# Designing a nanobody against a LysR family substrate-binding protein

The target is a LysR family transcriptional regulator substrate-binding protein from *Nonomuraea*, possibly a single domain of it.

Target sequence: MRFADEFLAVVPRRHPLAGRDRAGLAELVEAGVADPGGTCGPLLAEGFEAHGVEWRPAHVVRDVATVLAMADAGITAGVVPAIAAPRPAPPGVVLLPLDPPLHRTVYIRYRSGDDRAALLAEHLAAR

Starting nanobody (VHH): QVQLQESGGGLVQPGGSLRLSCAASGTTLGNNLTGWYRQAPGKERELVASIFRSGRTDYAESVEGRFTISRDNVKNTLYLQMNSLKPEDTAMYYCRDFATNSWGQGTQVTVSS

Predicted starting complex, target first:
């Protein structure tokens, strides 16, 4: 099963971008941005560069939780997959859609008849 | 190594003006989001003004119309022109380069009659 997941900006509340409806790609990079690493890194590089913005993270970390913690502490903005974002967001950040939006494809493979995996896939696709 | 040095603070009467400067080395301010924060005693540090690479500026509601942020890319220096100063503007003012998460040491502004 495949579904689209978008990337979101994680912006500290006391940050120039925090009052915006959307985070511009170029503005986010010039503000300093944390890359969660893993499979997100190459996808973010590709997506930003496809829109004429050099992907130049100020921090490259090992997971989404670290990006969120740094942003909640006011250290940096970041980019995370929407599916990995906590609900509710940490009190020190806001989550903003990117402008333009960037998406990734998420793949879930399961055996035929695995009802729990199928139910999870339907839940993630509906988000 | 990034270094930011604020200057231009001081004591001024209500209604007066000051111009703060932030000289930078080890970073190019014109490529980065940069701004000014302030912190009054017993309060949290708050964003006052910011300027993007494009030159777009944003201001806190409390200072809009009175403060102007600007940048001299040749001198690699950020400025804050503060006019019509009020006692509630009394604070330590800090410049920040967001991309490097670098801060200056601060410069004190005191508005008192």
């Amino acid at each position: 099963m495949r579904f689209a997941d978008e990337f979101l900006a994680v912006v500290p509340r006391r940050h120039p971008l925090a009052g915006r409806d959307r985070a511009g790609l170029a503005e986010l990079v010039e503000a300093g941005v944390a890359d969660p690493g893993g499979t997100c890194g190459p996808l973010l590089a590709e997506g930003f560069e496809a829109h004429g913005v050099e992907w130049r993270p100020a921090h490259v970390v090992r997971d989404v939780a670290t990006v969120l913690a740094m942003a909640d502490a006011g250290i940096t903005a970041g980019v995370v997959p929407a599916i990995a974002a906590p609900r509710p967001a940490p009190p020190g950040v806001v989550l903003l859609p990117l402008d333009p939006p960037l998406h990734r494809t998420v793949y879930i493979r399961y055996r035929s008849g695995d009802d729990r995996a199928a139910l999870l896939a339907e839940h993630l696709a509906a988000r | 190594q990034v270094q930011l040095q604020e200057s231009g603070g001081g004591l001024v009467q209500p209604g007066g003006s000051l111009r703060l400067s932030c000289a930078a080395s080890g970073t190019t301010l014109g490529n980065n989001l940069t701004g000014w924060y302030r912190q009054a005693p017993g309060k949290e540090r708050e964003l006052v003004a910011s300027i993007f690479r494009s030159g777009r500026t944003d201001y806190a509601e409390s200072v809009e119309g009175r403060f102007t942020i600007s940048r001299d890319n040749v001198k690699n220096t950020l400025y804050l022109q503060m006019n019509s100063l009020k006692p509630e503007d009394t604070a330590m003012y800090y410049c920040r380069d967001f991309a490097t998460n670098s801060w200056g040491q601060g410069t004190q502004v005191t508005v008192s009659s």

All structures and binding effects here are model predictions, and experiments might show otherwise. Numbering is sequential along each chain, not by an antibody scheme. Target residues are always labelled as such; all others belong to the binder.

The site includes helical target residues P16, L17, E27, V29, E30 and A31, flanked by loops bearing target R14, H15, R20, G32, R56 to H59, G74 and I75. Initially, L33 (CDR1), F52 (CDR2), F98 (CDR3) and framework L47 gather around target P16. E44 forms a salt bridge with target R14, and D58 with target R20.

Each variant is made from, and compared with, the best design so far, called the working design.

## 1. A99R

A99R, in CDR3, is predicted to strengthen binding. Alanine only grazes the target. Arginine hydrogen-bonds to the backbone of target V29 and R56, lies against target G32 and A58, and makes a main-chain hydrogen bond with target A31. Its reach and hydrogen-bond donors apparently outweigh the nearby positive charge of target R56. A99R enters the working design.

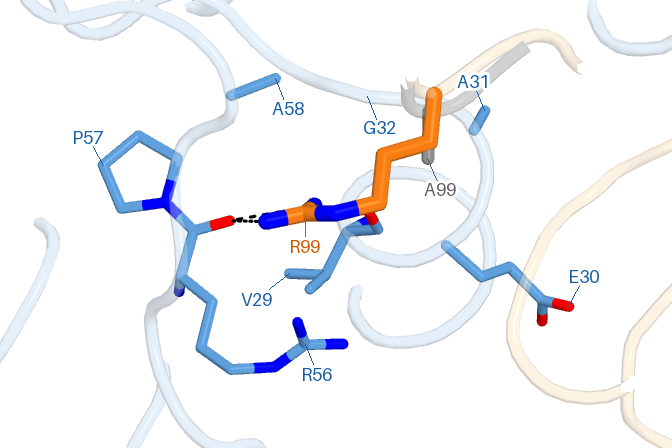
A99R beside target V29, A31, G32, R56 and A58, with the old side chain gray, the new one orange and target residues blue. In every panel, a dashed line is a polar contact in that particular model; a bond that most other predictions lack is treated as absent in the text.

## 2. F52Y

With F52Y, the nanobody is predicted to bind more weakly. Phenylalanine touches target P16, L17, R20, E27 and E30. Tyrosine hydrogen-bonds to target R20 but leaves target P16. Accommodating the hydroxyl may cost more than the new bond returns, and F52 stays.

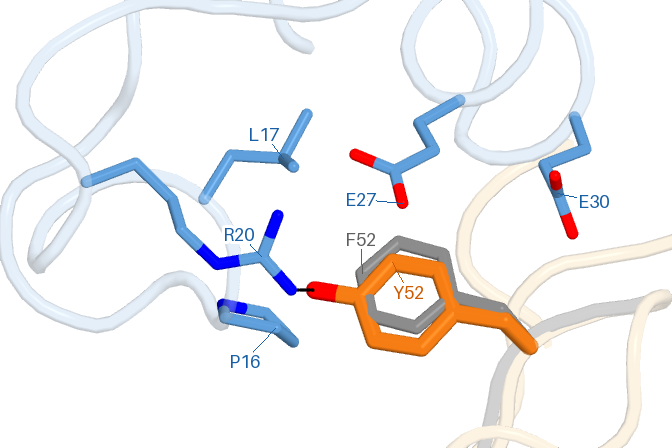
F52Y with target P16, L17, R20, E27 and E30.

## 3. F52Y and N101F

Combining F52Y with N101F is expected to hurt considerably. Y52 behaves as before, and F101 rests on target I75 just as asparagine does. The larger setback implicates N101F, at least alongside tyrosine: the ring finds no new partner, and R45 loses a backbone hydrogen bond to target R14. Neither is kept.

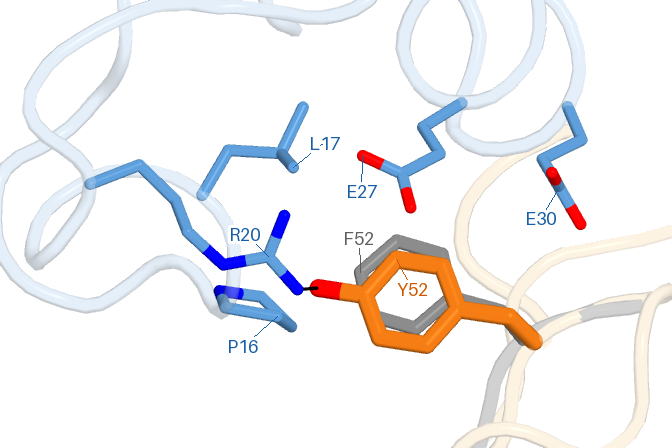
F52Y amid target P16, L17, R20, E27 and E30.

## 4. S54F and R99N

S54F with R99N is predicted to weaken binding sharply. F54 gains contact with target V29, E30 and R56, but the short N99 loses arginine's hydrogen bonds and only skims target H59 and I75. The binder shifts, breaking the salt bridge from E44 to target R14. Either substitution could contribute, and both are dropped.

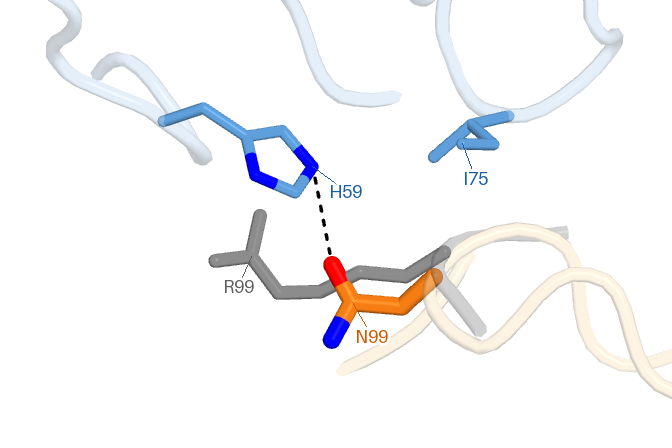
R99N near target H59 and I75, with the old binder laid onto the new pose.

## 5. L33K

L33K, in CDR1, is expected to hurt badly. Leucine fits against target P16, E30 and A31, whereas the lysine variant cannot be placed reliably. Despite the acidic target E30 nearby, this largely nonpolar spot probably tolerates a charge poorly. Leucine stays.

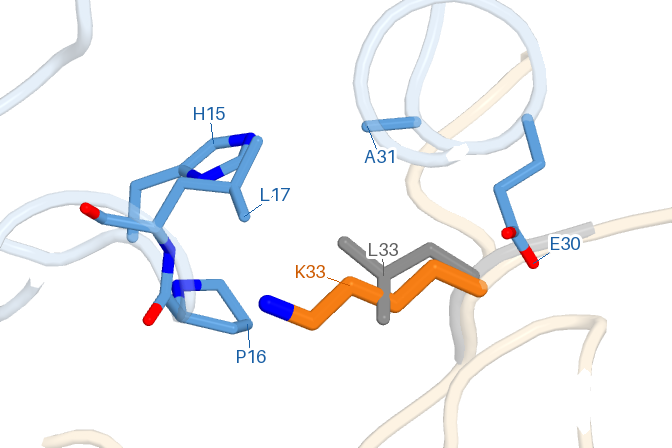
L33K, laid onto the earlier pose, near target P16, E30 and A31.

## 6. L33F

The L33F variant is predicted to bind far more weakly, again without a dependable binding arrangement. Hydrophobicity is evidently not enough: a rigid ring may fit poorly where leucine meets target P16 and A31. It is not kept.

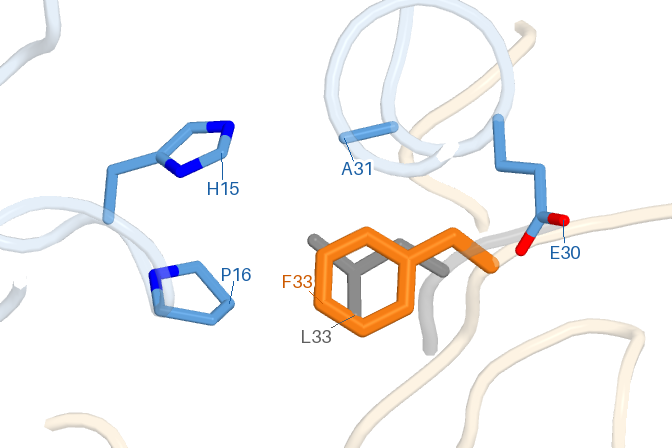
L33F with target H15, P16, E30 and A31.

## 7. D58M

D58M, in CDR2, is predicted to weaken binding. Methionine reaches target P16 but gives up the salt bridge to target R20, which also loses contact with F52. The charge pair seems worth more than the added nonpolar contact, so D58 remains.

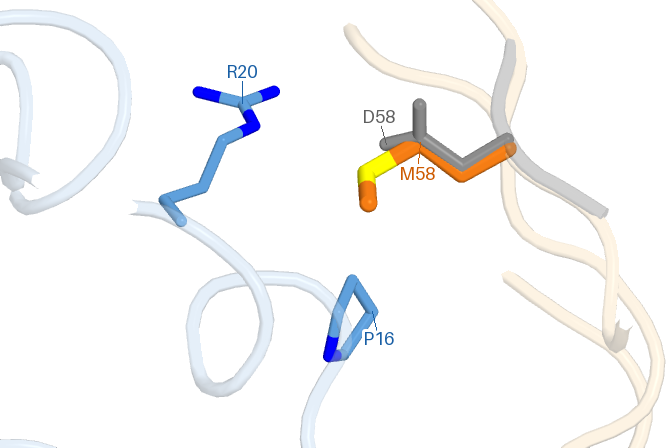
D58M with target P16 and R20.

## 8. F52I and S54N

Together, F52I and S54N are expected to hurt substantially. Of phenylalanine's partners, isoleucine retains only target E27, and N54 loses serine's faint contact with target E30. Losing the broad aromatic face is a plausible cause, though it is not tested alone. Both are discarded.

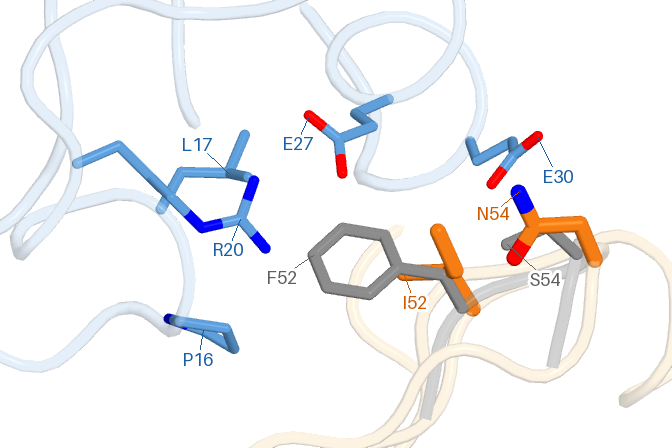
F52I and S54N near target P16, L17, R20, E27 and E30.

## 9. N32R and R53S

With N32R and R53S, the binder is predicted to bind more tightly. R32, like asparagine, only brushes target E30. S53 keeps the backbone hydrogen bond to target E30, adds another through its side chain, and removes a positive charge from beside target R56. R99 also reaches the backbone of target P57. The contacts point toward serine, but the credit cannot be divided. Both join the working design.

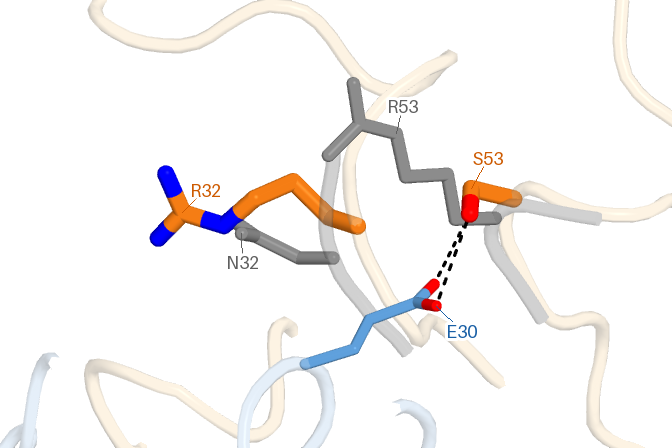
R53S and N32R around target E30.

## 10. R99T

R99T is predicted to weaken binding. Threonine merely grazes target E30, forfeiting arginine's backbone bonds, probably because it is too short. Its CDR3 neighbors suffer too: R96 loses its bond to target G74, F98 leaves target H15, and N101 leaves target I75. R99 is retained.

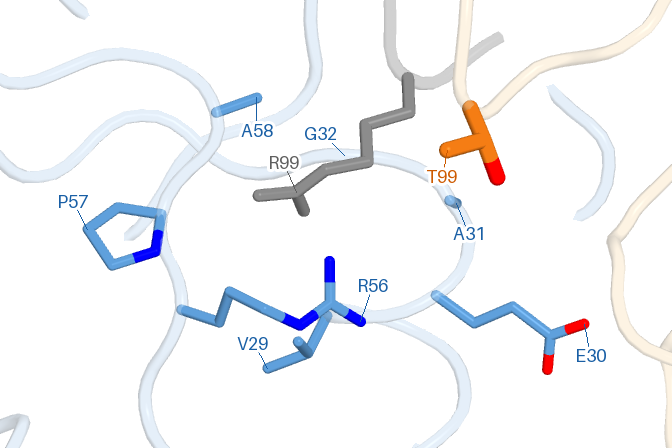
R99T with target V29 to G32 and R56 to A58.

## 11. F52K and S53N

A large loss of binding is predicted for F52K with S53N. No reliable pose emerges, so the new contacts are unknown. The pair removes both the ring beside target P16 and L17 and the hydroxyl bonded to target E30, and either loss could matter. Neither carries forward.

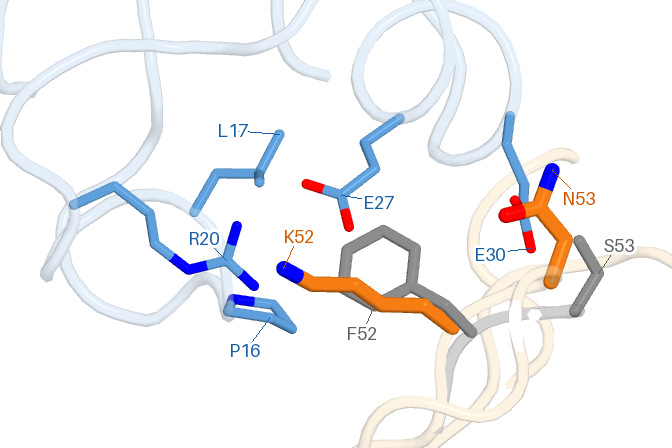
F52K and S53N, laid onto the earlier pose, near target P16, L17, E27 and E30.

## 12. R56D and F98N

R56D with F98N is expected to hurt severely. In the working design, binder R56 forms a salt bridge with target E27, and F98 covers target H15 and P16. The variant docks differently, with N98 bonded to target D5 and D56 just reaching target P101. Losing both anchors may release the original site. The pair is dropped.

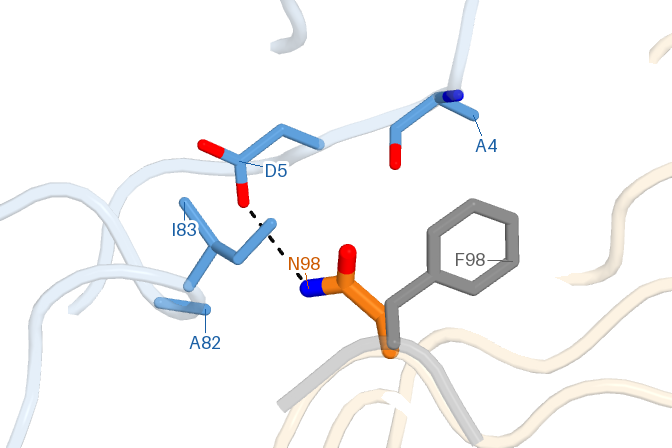
F98N near target A4, D5, A82 and I83, with the old binder laid onto the new pose.

## 13. R32H and R96E

The variant carrying R32H and R96E is predicted to bind much more weakly. Position 32 remains marginal to target E30. R96 hydrogen-bonds to the backbone of target G74 and I75, but glutamate makes no lasting contact, plausibly because it cannot donate to carbonyls. Y37 also loses its bond to target R14. Neither substitution is kept.

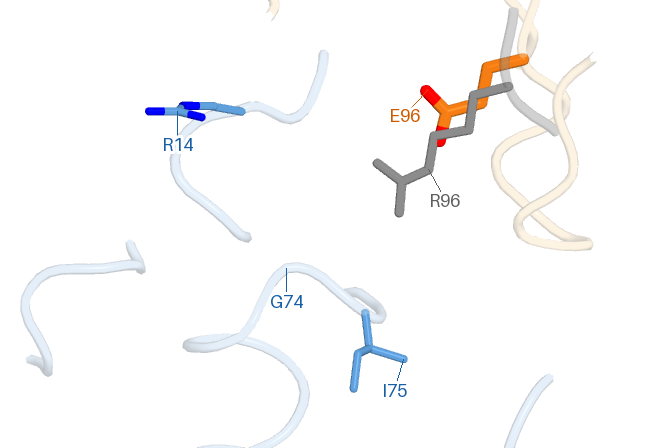
R96E with target R14, G74 and I75.

## 14. L33I and R56E

Pairing L33I with R56E is predicted to weaken binding markedly. Isoleucine still meets target P16 and A31 but loses the backbone hydrogen bond to target E30. E56 trades a salt bridge with target E27 for one with target R20, and now faces the like charge of target E27. Either change may be costly, and both are discarded.

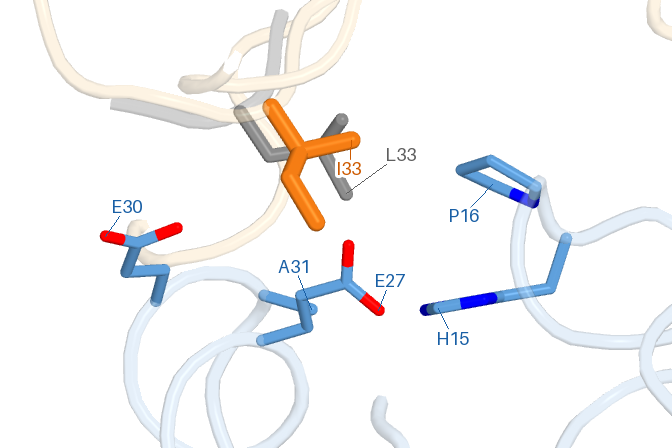
L33I with target H15, P16, E27, E30 and A31.

## 15. T28I and F52W

T28I with F52W is expected to help. Position 28, in CDR1, has no persistent target contact before or after. Tryptophan keeps target L17, E27 and E30, and exchanges target P16 for target A31. Its larger face may cover this helical surface better, though T28I could act indirectly. Contact between position 52 and target P16 thus appears dispensable. Both enter the working design.

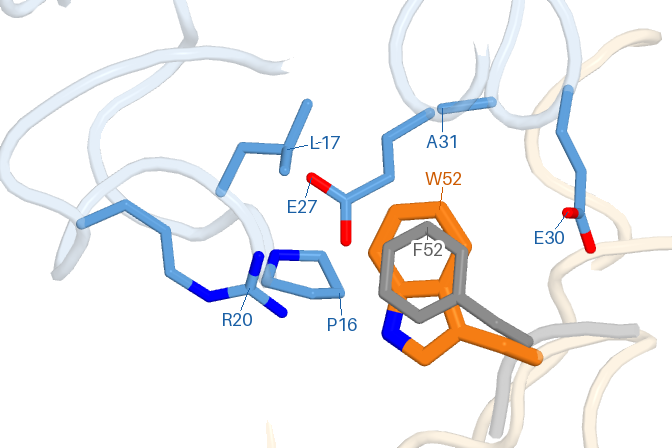
F52W with target P16, L17, E27, E30 and A31.

## 16. N31Y and L33F

With N31Y and L33F, binding is predicted to weaken greatly. Y31 loses asparagine's slight contact with target E30. F33 lies against target P16, E30 and A31 but lacks leucine's backbone hydrogen bond to target E30. This agrees with the result for L33F alone, though N31Y may contribute. Neither is adopted.

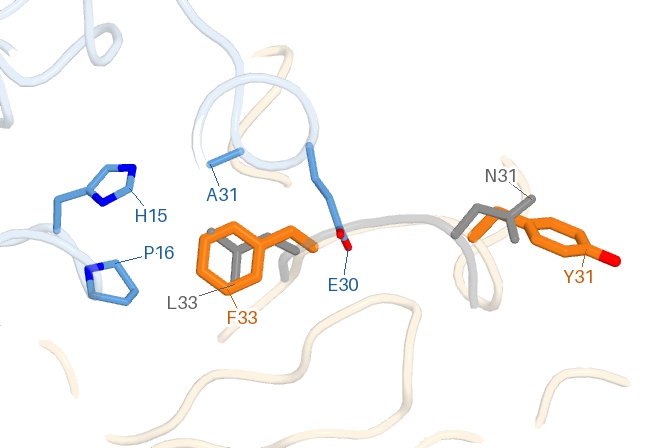
L33F and N31Y near target H15, P16, E30 and A31.

## 17. L33E and S50H

L33E together with S50H is expected to hurt heavily, and the variant has no trustworthy placement. Both original residues touch target P16. Glutamate would bring charge to that nonpolar surface, near the like-charged target E30, while histidine could crowd it. Both are dropped.

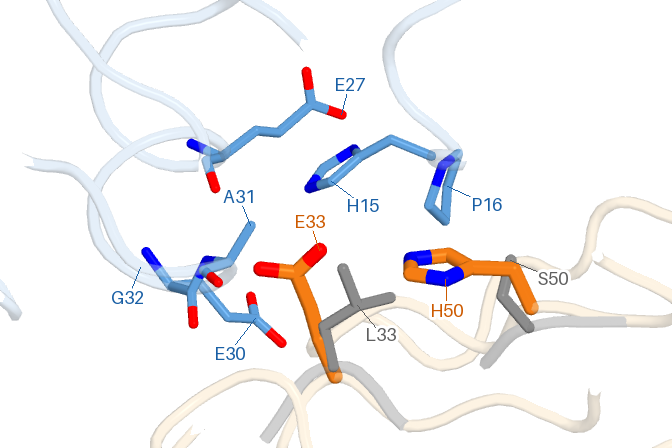
L33E and S50H, laid onto the earlier pose, near target P16, E30 and A31.

## 18. W52Y and N101V

W52Y plus N101V is predicted to bind far more weakly. Tyrosine again bonds to target R20, but loses tryptophan's contacts with target L17 and A31. Valine keeps target I75, while F98 slips from target H15 and R99 from target A31 and G32. Reduced coverage may explain the result, but neither substitution is isolated, and neither is kept.

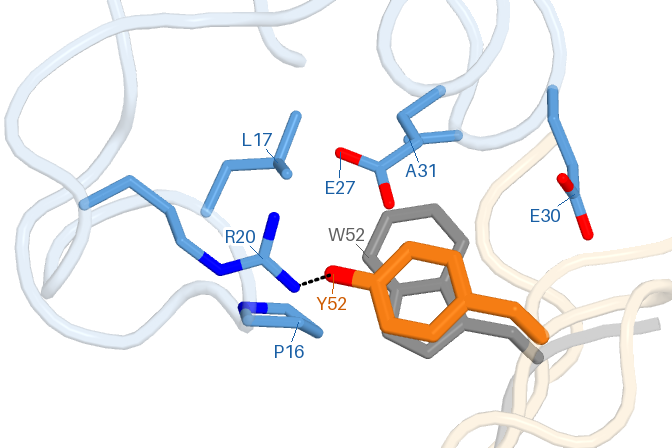
W52Y with target L17, R20, E27, E30 and A31.

## 19. F98L and R99Q

F98L with R99Q is predicted to weaken binding. Leucine preserves the contacts with target H15 and P16. Glutamine bonds to the backbone of target V29, E30 and A31 but misses target R56 and A58, suggesting that it only partly replaces arginine. The smaller side chain at 98 may also matter. The working design is unchanged.

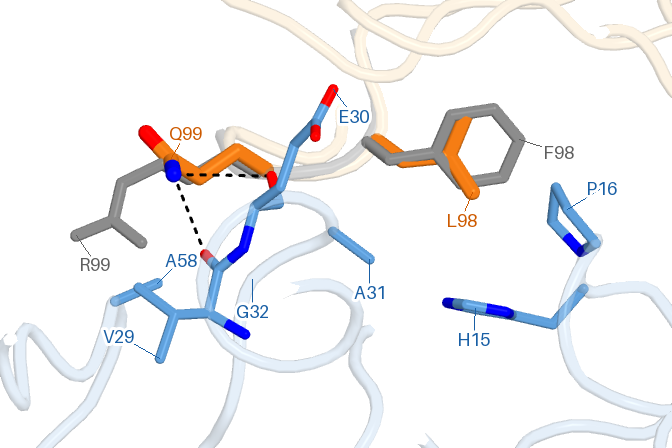
R99Q and F98L near target H15, P16, V29, A31 and A58.

## The resulting design

The best design is variant 15, carrying T28I, N32R, F52W, R53S and A99R. It is predicted to bind far more tightly than the start, with a confidently modelled interface.

Final sequence: QVQLQESGGGLVQPGGSLRLSCAASGTILGNRLTGWYRQAPGKERELVASIWSSGRTDYAESVEGRFTISRDNVKNTLYLQMNSLKPEDTAMYYCRDFRTNSWGQGTQVTVSS

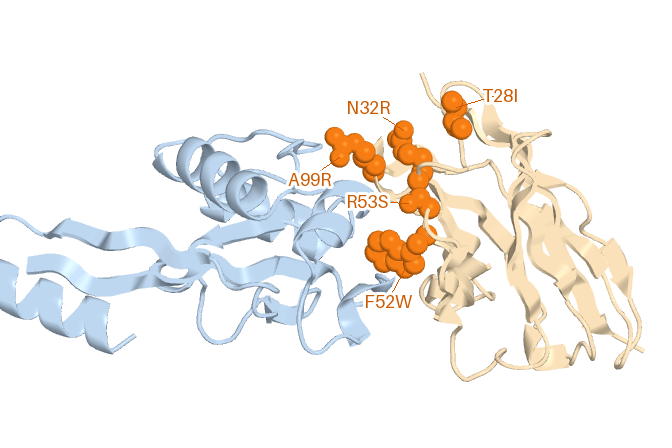
The final complex, with the target pale blue, the binder pale orange and side chains that differ from the start as orange spheres.

## What this target wants from a binder

The predictions favor a well-fitted nonpolar center: leucine at 33 against target P16 and A31, supported by L47, S50 and F98. Position 52 suits a broad aromatic face over target L17, E27 and E30, either phenylalanine or, as tested with T28I, tryptophan.

Around this center, they favor long hydrogen-bond donors reaching the target backbone: R99 toward target V29 and R56, and R96 toward target G74 and I75. Serine at 53, introduced with N32R, suits target E30. Salt bridges complete the rim, joining E44 to target R14, binder R56 to target E27, and D58 to target R20.

The modelled results argue against charge or a ring at 33, tyrosine at 52, shorter side chains at 99, and trading the charge at 58 for nonpolar contact. Evidence from paired substitutions, which is less certain, also discourages nonaromatic residues at 52, charge reversal at binder 56 or 96, and hydrophobic replacements for N101.